Tuning a nanobody against a molybdenum cofactor biosynthesis protein

The target is a molybdenum cofactor biosynthesis protein, or possibly one domain of it, from an unclassified Chloroflexota bacterium.

Target sequence: MINLTASILTISDRSYAGTRPDSAGPKIIELLKTKNIAIINYAIVPDEIDLITKKLSEWINEGSSRIIFTTGGTGFAPRDNTPEATKLVIEKETPGISEYIRKKSAEITPHAILSRGISGISKTTLIINLPGSPKAACESIEFIINVLPHAVELIMEDSNSEKNH

The binder is a nanobody with three binding loops, CDR1 to CDR3. Numbering runs sequentially along each chain.

Starting nanobody: QVQLQESGGGLVQAGGSLRLSCAASRSNSRIIFWNWYRQPPGMQRELVATILDEDSISYADSVKGRFTISRDRARNTVYLQMNSLKPEDTGVYYCNAMIFNLRTGEAKHYWGQGTQVTVSS

The site includes a target helix carrying Ile29, Glu30 and Lys33, a loop with Ile39 and Ile40, and a strand from Asn41 to Ile44, with Lys55 and Glu58 on another helix. All structures and outcomes here are computed, not measured. Each step changes the nanobody and is compared with the running best, initially the starting design.

What do Phe33→Met and Ala107→Lys do to binding?

Result: They greatly impair predicted binding and are dropped. Phe33 in CDR1 rests on target Ile29 and Ile39, while Ala107 in CDR3 lies against target Tyr42, their backbones hydrogen bonded. Losing the ring or crowding the strand could hurt, but the variant has no reliable pose to show which.

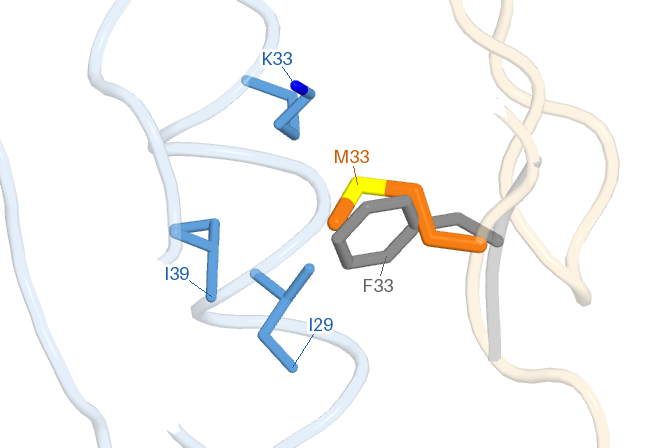
Phe33→Met overlaid on the earlier pose near target Ile29, Lys33 and Ile39, with the old side chain gray, the new one orange and target residues blue. Dashes in these pictures mark polar contacts in a single prediction; the text goes by what most predictions agree on, which may be fewer bonds.

Do Ser58→Arg and Phe100→Pro strengthen binding?

Result: No, predicted binding gets far weaker, and neither stays. Ser58 in CDR2 has no steady target contact, whereas Phe100 in CDR3 covers target Tyr42 and Ile44. Proline removes that ring and constrains the backbone, a plausible cost, though the model cannot place this variant confidently.

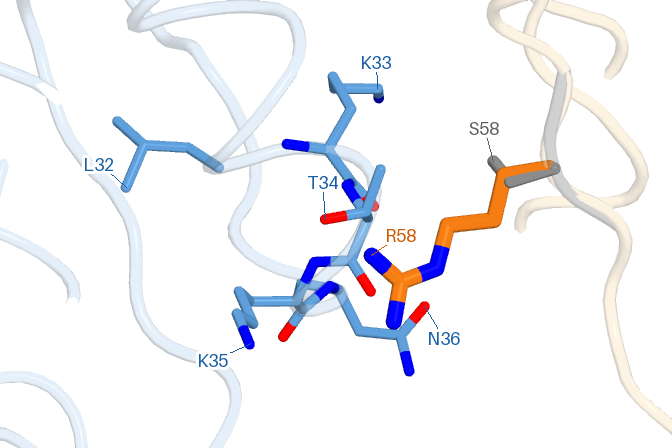
Ser58→Arg overlaid on the earlier pose near target Lys33, Thr34 and Asn36.

Would Phe100→Leu and Ala107→Leu tighten the grip?

Result: No, the modelled grip weakens sharply, and the pair is discarded. Both original residues touch target Tyr42. Leucine keeps them nonpolar but alters their shapes, which may spoil the fit along the strand. The new pose is uncertain.

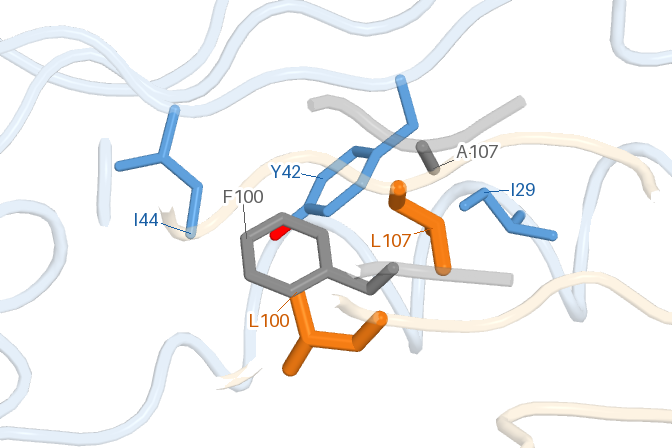
Phe100→Leu and Ala107→Leu with target Ile29, Tyr42 and Ile44.

How do Leu52→Ile and Glu106→Asp affect binding?

Result: They impair predicted binding, so the running best stands. Leu52 in CDR2 leans on target Glu30 and Lys33, and Glu106 in CDR3 forms a salt bridge with target Lys55. Isoleucine branches earlier and aspartate has less reach, but without a trustworthy pose neither can be blamed.

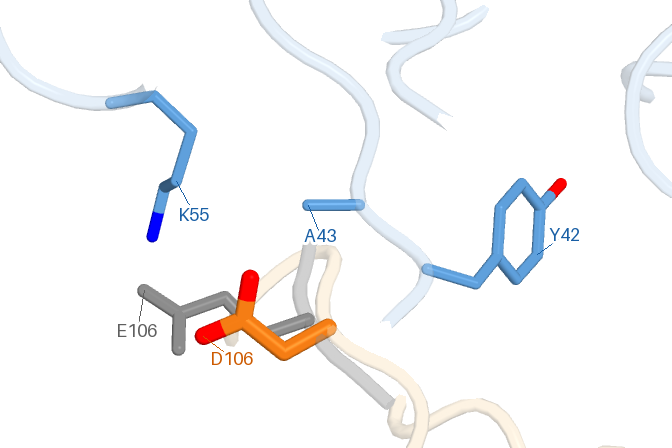
Glu106→Asp with target Tyr42, Ala43 and Lys55.

Do Ser56→Phe and Gly105→Asp improve binding?

Result: No, computed binding falls steeply, and both are dropped. Ser56 in CDR2 hydrogen bonds to target Glu30, which a phenylalanine side chain cannot do. Gly105 in CDR3 pairs backbones with target Ile44, so aspartate may bring charge to a greasy spot. No dependable pose is available to check either idea.

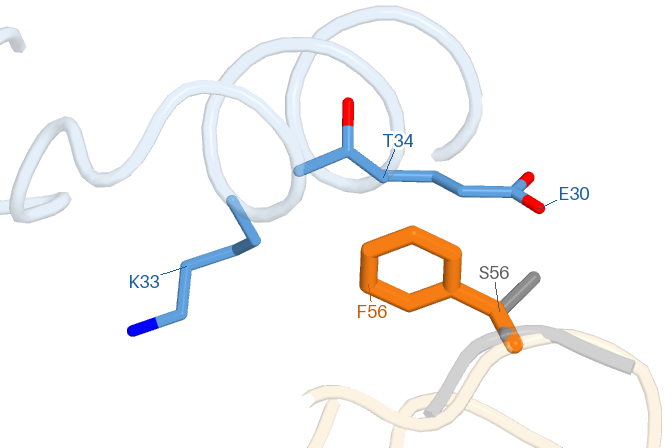
Ser56→Phe overlaid on the earlier pose near target Glu30, Lys33 and Thr34.

Would Thr50→Gly and Ser56→Tyr give a firmer hold?

Result: No, the predicted hold weakens, and neither is kept. Thr50 in CDR2 touches and hydrogen bonds to target Lys33. Glycine removes that side chain, while tyrosine puts its hydroxyl much farther out than Ser56 does. Both helix contacts may suffer, though the pose is unresolved.

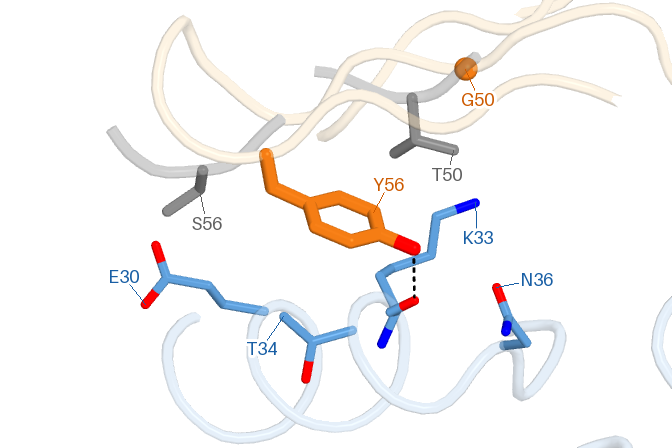
Thr50→Gly and Ser56→Tyr with target Glu30, Lys33, Thr34 and Asn36.

What happens to binding with Thr50→Asn and Ser56→Asn?

Result: Predicted binding is much poorer, and the starting design remains the running best. Asparagine can hydrogen bond, but perhaps not with the geometry the original hydroxyls offer target Lys33 and Glu30. Again, the variant cannot be placed reliably.

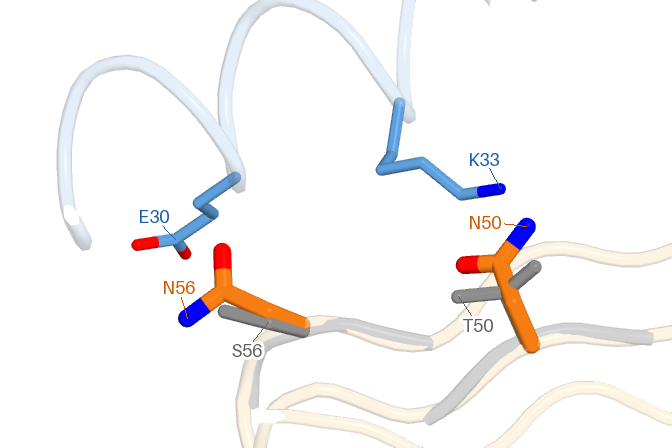
Thr50→Asn and Ser56→Asn overlaid on the earlier pose near target Glu30 and Lys33.

Does Gly105→Met strengthen binding?

Result: Yes, predicted binding strengthens greatly, making this the running best. Methionine keeps the backbone hydrogen bond to target Ile44 and adds side-chain packing against that residue and target Tyr16. Its flexible, nonpolar chain probably covers greasy surface that glycine leaves bare.

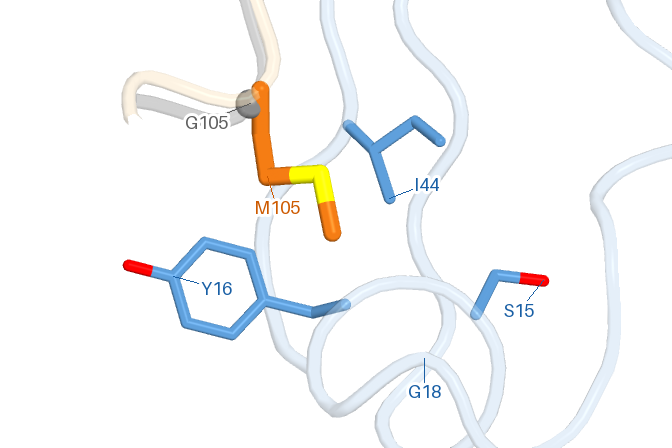
Gly105→Met with target Ser15, Tyr16 and Ile44.

Would Ile57→Thr tighten the grip?

Result: No, predicted binding stays roughly where it was, and Ile57 remains. Neither side chain at this CDR2 position steadily touches the target. Nearby, binder Leu52 and Ser56 lose some packing, and binder Glu54 replaces Asp53 as the negative charge close to target Glu30, with little net effect.

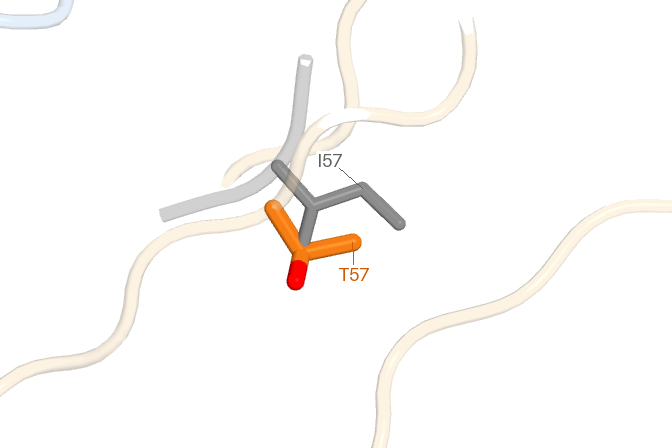
Ile57→Thr, with no target residue close enough to draw.

What do Thr50→Pro and Met105→Glu do to binding?

Result: They severely impair computed binding and are dropped. Proline only grazes target Lys33, where threonine packs. Glutamate keeps the backbone bond and touches target Tyr16, but loses the packing on target Ile44. Binder Leu52 and Ser56 also lose helix contacts. Position 105 may prefer a nonpolar chain, although both acidic replacements come with a second change.

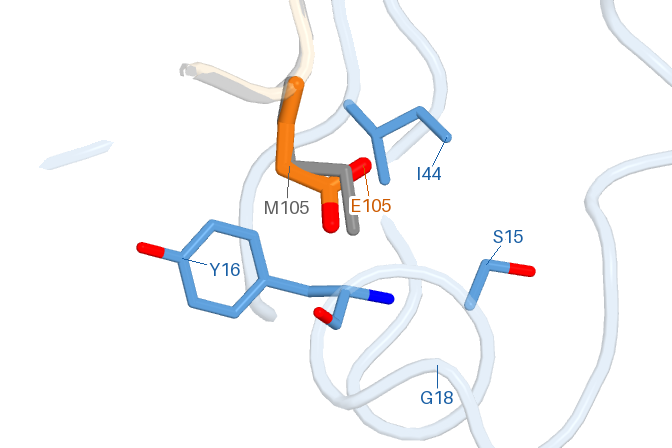
Met105→Glu with target Ser15, Tyr16 and Ile44.

Do Glu54→Ser and His109→Tyr improve binding?

Result: Yes, predicted binding improves, and both join the running best. Glu54 in CDR2 has no steady contact, whereas serine hydrogen bonds to target Glu30 through both backbone and side chain. Removing a negative charge there may also help. In CDR3, Tyr109 keeps histidine's hydrogen bond to the backbone of target Ile39 and shifts its packing from target Ile40 to Ile39.

Elsewhere, binder Arg30 gains a hydrogen bond to the backbone of target Asp22, and the backbone of binder Asp53 gains one to target Glu30. Binder Phe33 leaves target Ile39, and binder Asn35 and Thr50 lose contacts with target Lys33. Credit cannot be split between the changes.

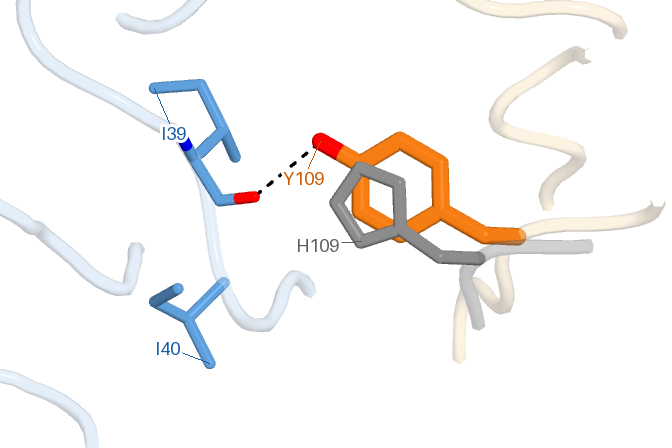
His109→Tyr with target Ile39 and Ile40.

Would Phe100→Ile give a firmer hold?

Result: No, the modelled hold is about the same, and Phe100 stays. Isoleucine touches the same target residues, Tyr42 and Ile44, suggesting that an aromatic ring is not essential. The earlier loss with leucine here may therefore owe something to its partner change.

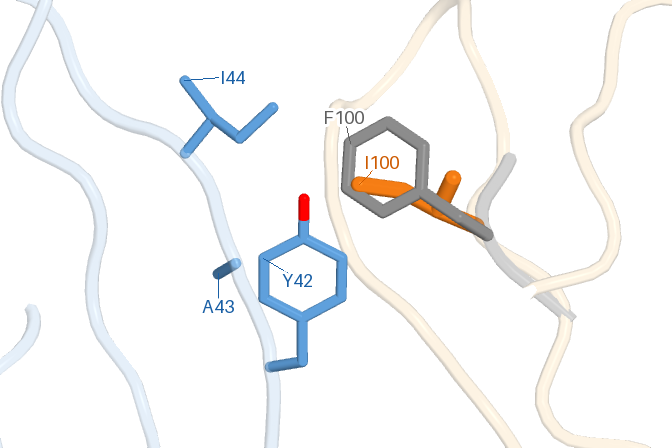
Phe100→Ile with target Tyr42, Ala43 and Ile44.

How do Phe33→Trp and Glu106→Asp affect binding?

Result: Predicted binding drops heavily, and neither is kept. Tryptophan retains the contacts with target Ile29 and Lys33 and adds target Ile39. Aspartate still touches target Ala43 but loses the salt bridge to target Lys55. The recently gained hydrogen bonds from binder Arg30 and Asp53 vanish too. The bigger ring may shift the nanobody, but neither change is isolated.

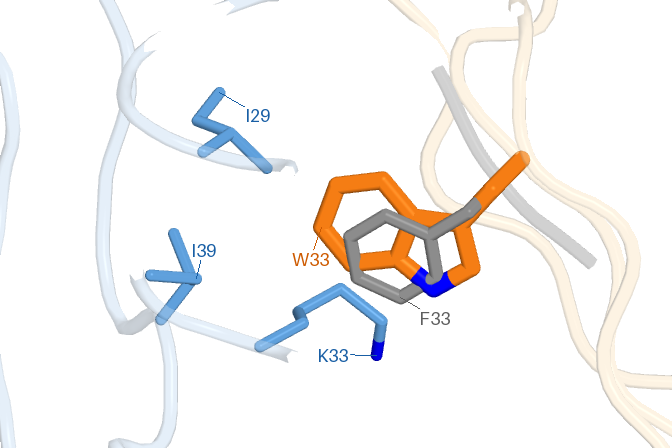
Phe33→Trp with target Ile29, Lys33 and Ile39.

Does Phe100→His strengthen binding?

Result: No, predicted binding gets far weaker, so Phe100 remains. Histidine still meets target Tyr42 and Ile44, so the contacts alone do not explain the loss. Since isoleucine is tolerated, the likely cost is burying a polar ring against a hydrophobic patch.

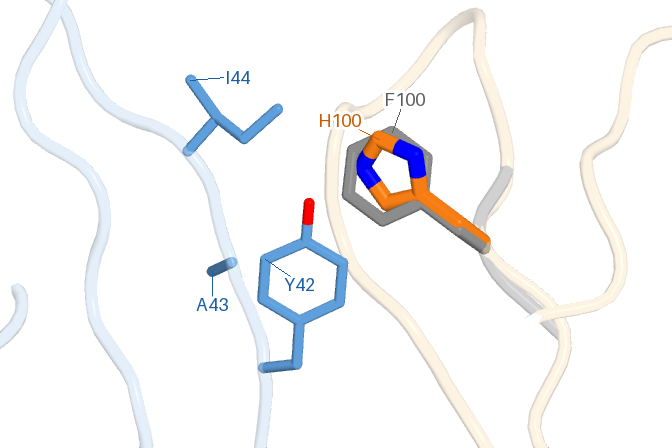
Phe100→His with target Tyr42, Ala43 and Ile44.

Would Leu52→Phe and Met98→Phe tighten the grip?

Result: Yes, the predicted grip strengthens, and this becomes the running best. Phe52 keeps leucine's contacts with target Glu30 and Lys33 and reaches target Thr34. In CDR3, Met98 touches only target Ile39 at this stage, while Phe98 also spans target Asn41 and Tyr42. Binder Asn35 and Thr50 regain target Lys33, and binder Ser56 bonds to target Glu30 again, though the backbones of binder Asp53 and Ser54 release it. The broader rings probably fill the interface better, with their separate shares unknown.

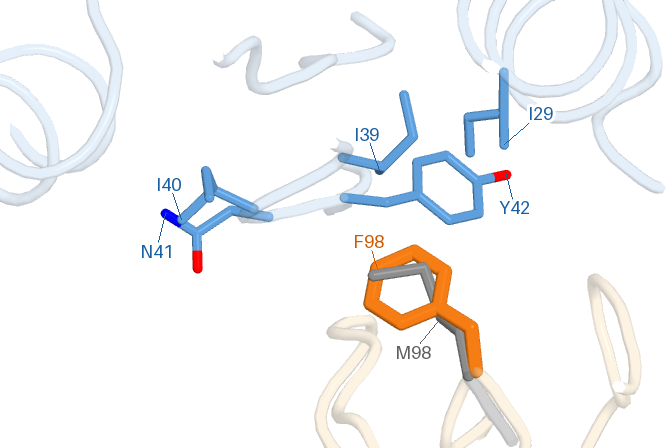
Met98→Phe with target Ile29, Ile39, Asn41 and Tyr42.

What does Glu106→Trp do to binding?

Result: It leaves predicted binding about unchanged, and Glu106 stays. Tryptophan rests on target Ala43, giving up the salt bridge to target Lys55 but also removing a like charge near target Glu58. These effects may cancel, so the lost bridge alone is a doubtful explanation for the Asp106 results.

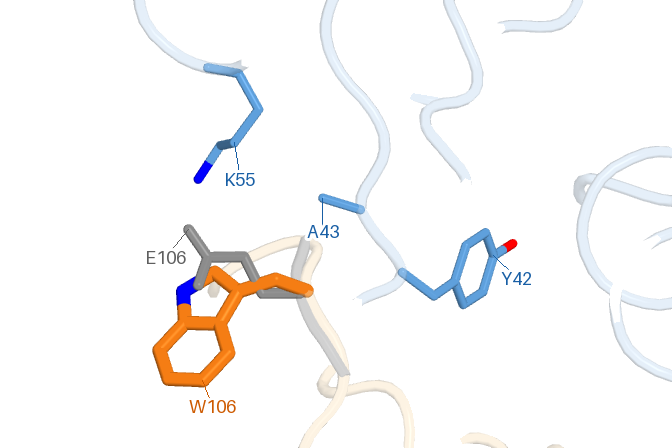
Glu106→Trp with target Tyr42, Ala43 and Lys55.

The best design overall carries Leu52→Phe, Glu54→Ser, Met98→Phe, Gly105→Met and His109→Tyr. It is predicted to bind far better than the start, with a confidently modelled interface.

Final nanobody: QVQLQESGGGLVQAGGSLRLSCAASRSNSRIIFWNWYRQPPGMQRELVATIFDSDSISYADSVKGRFTISRDRARNTVYLQMNSLKPEDTGVYYCNAFIFNLRTMEAKYYWGQGTQVTVSS

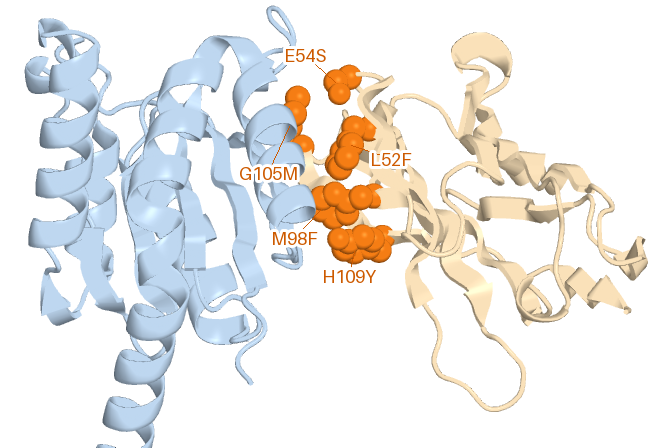
The whole final complex, with the target pale blue, the binder pale orange and side chains that differ from the start as orange spheres.

What does this target want from a binder? Along its strand, the predictions favor backbone pairing from binder positions 105 and 107, surrounded by nonpolar packing. The clearest gain is Met105 against target Tyr16 and Ile44. Binder position 100 takes phenylalanine or isoleucine, while Phe98 and Tyr109 cover target Ile39. Position 106 accepts glutamate or tryptophan.

At the helix, the predictions favor binder Phe33 and Phe52 for packing, small hydroxyls at 54 and 56 for target Glu30, and binder Asn35 and Thr50 beside target Lys33. They argue against histidine at 100. More tentatively, because the evidence comes from paired changes, they discourage acids at 105, aspartate at 106, proline at 100, larger side chains at 56 or 107, and replacing Phe33 or Thr50.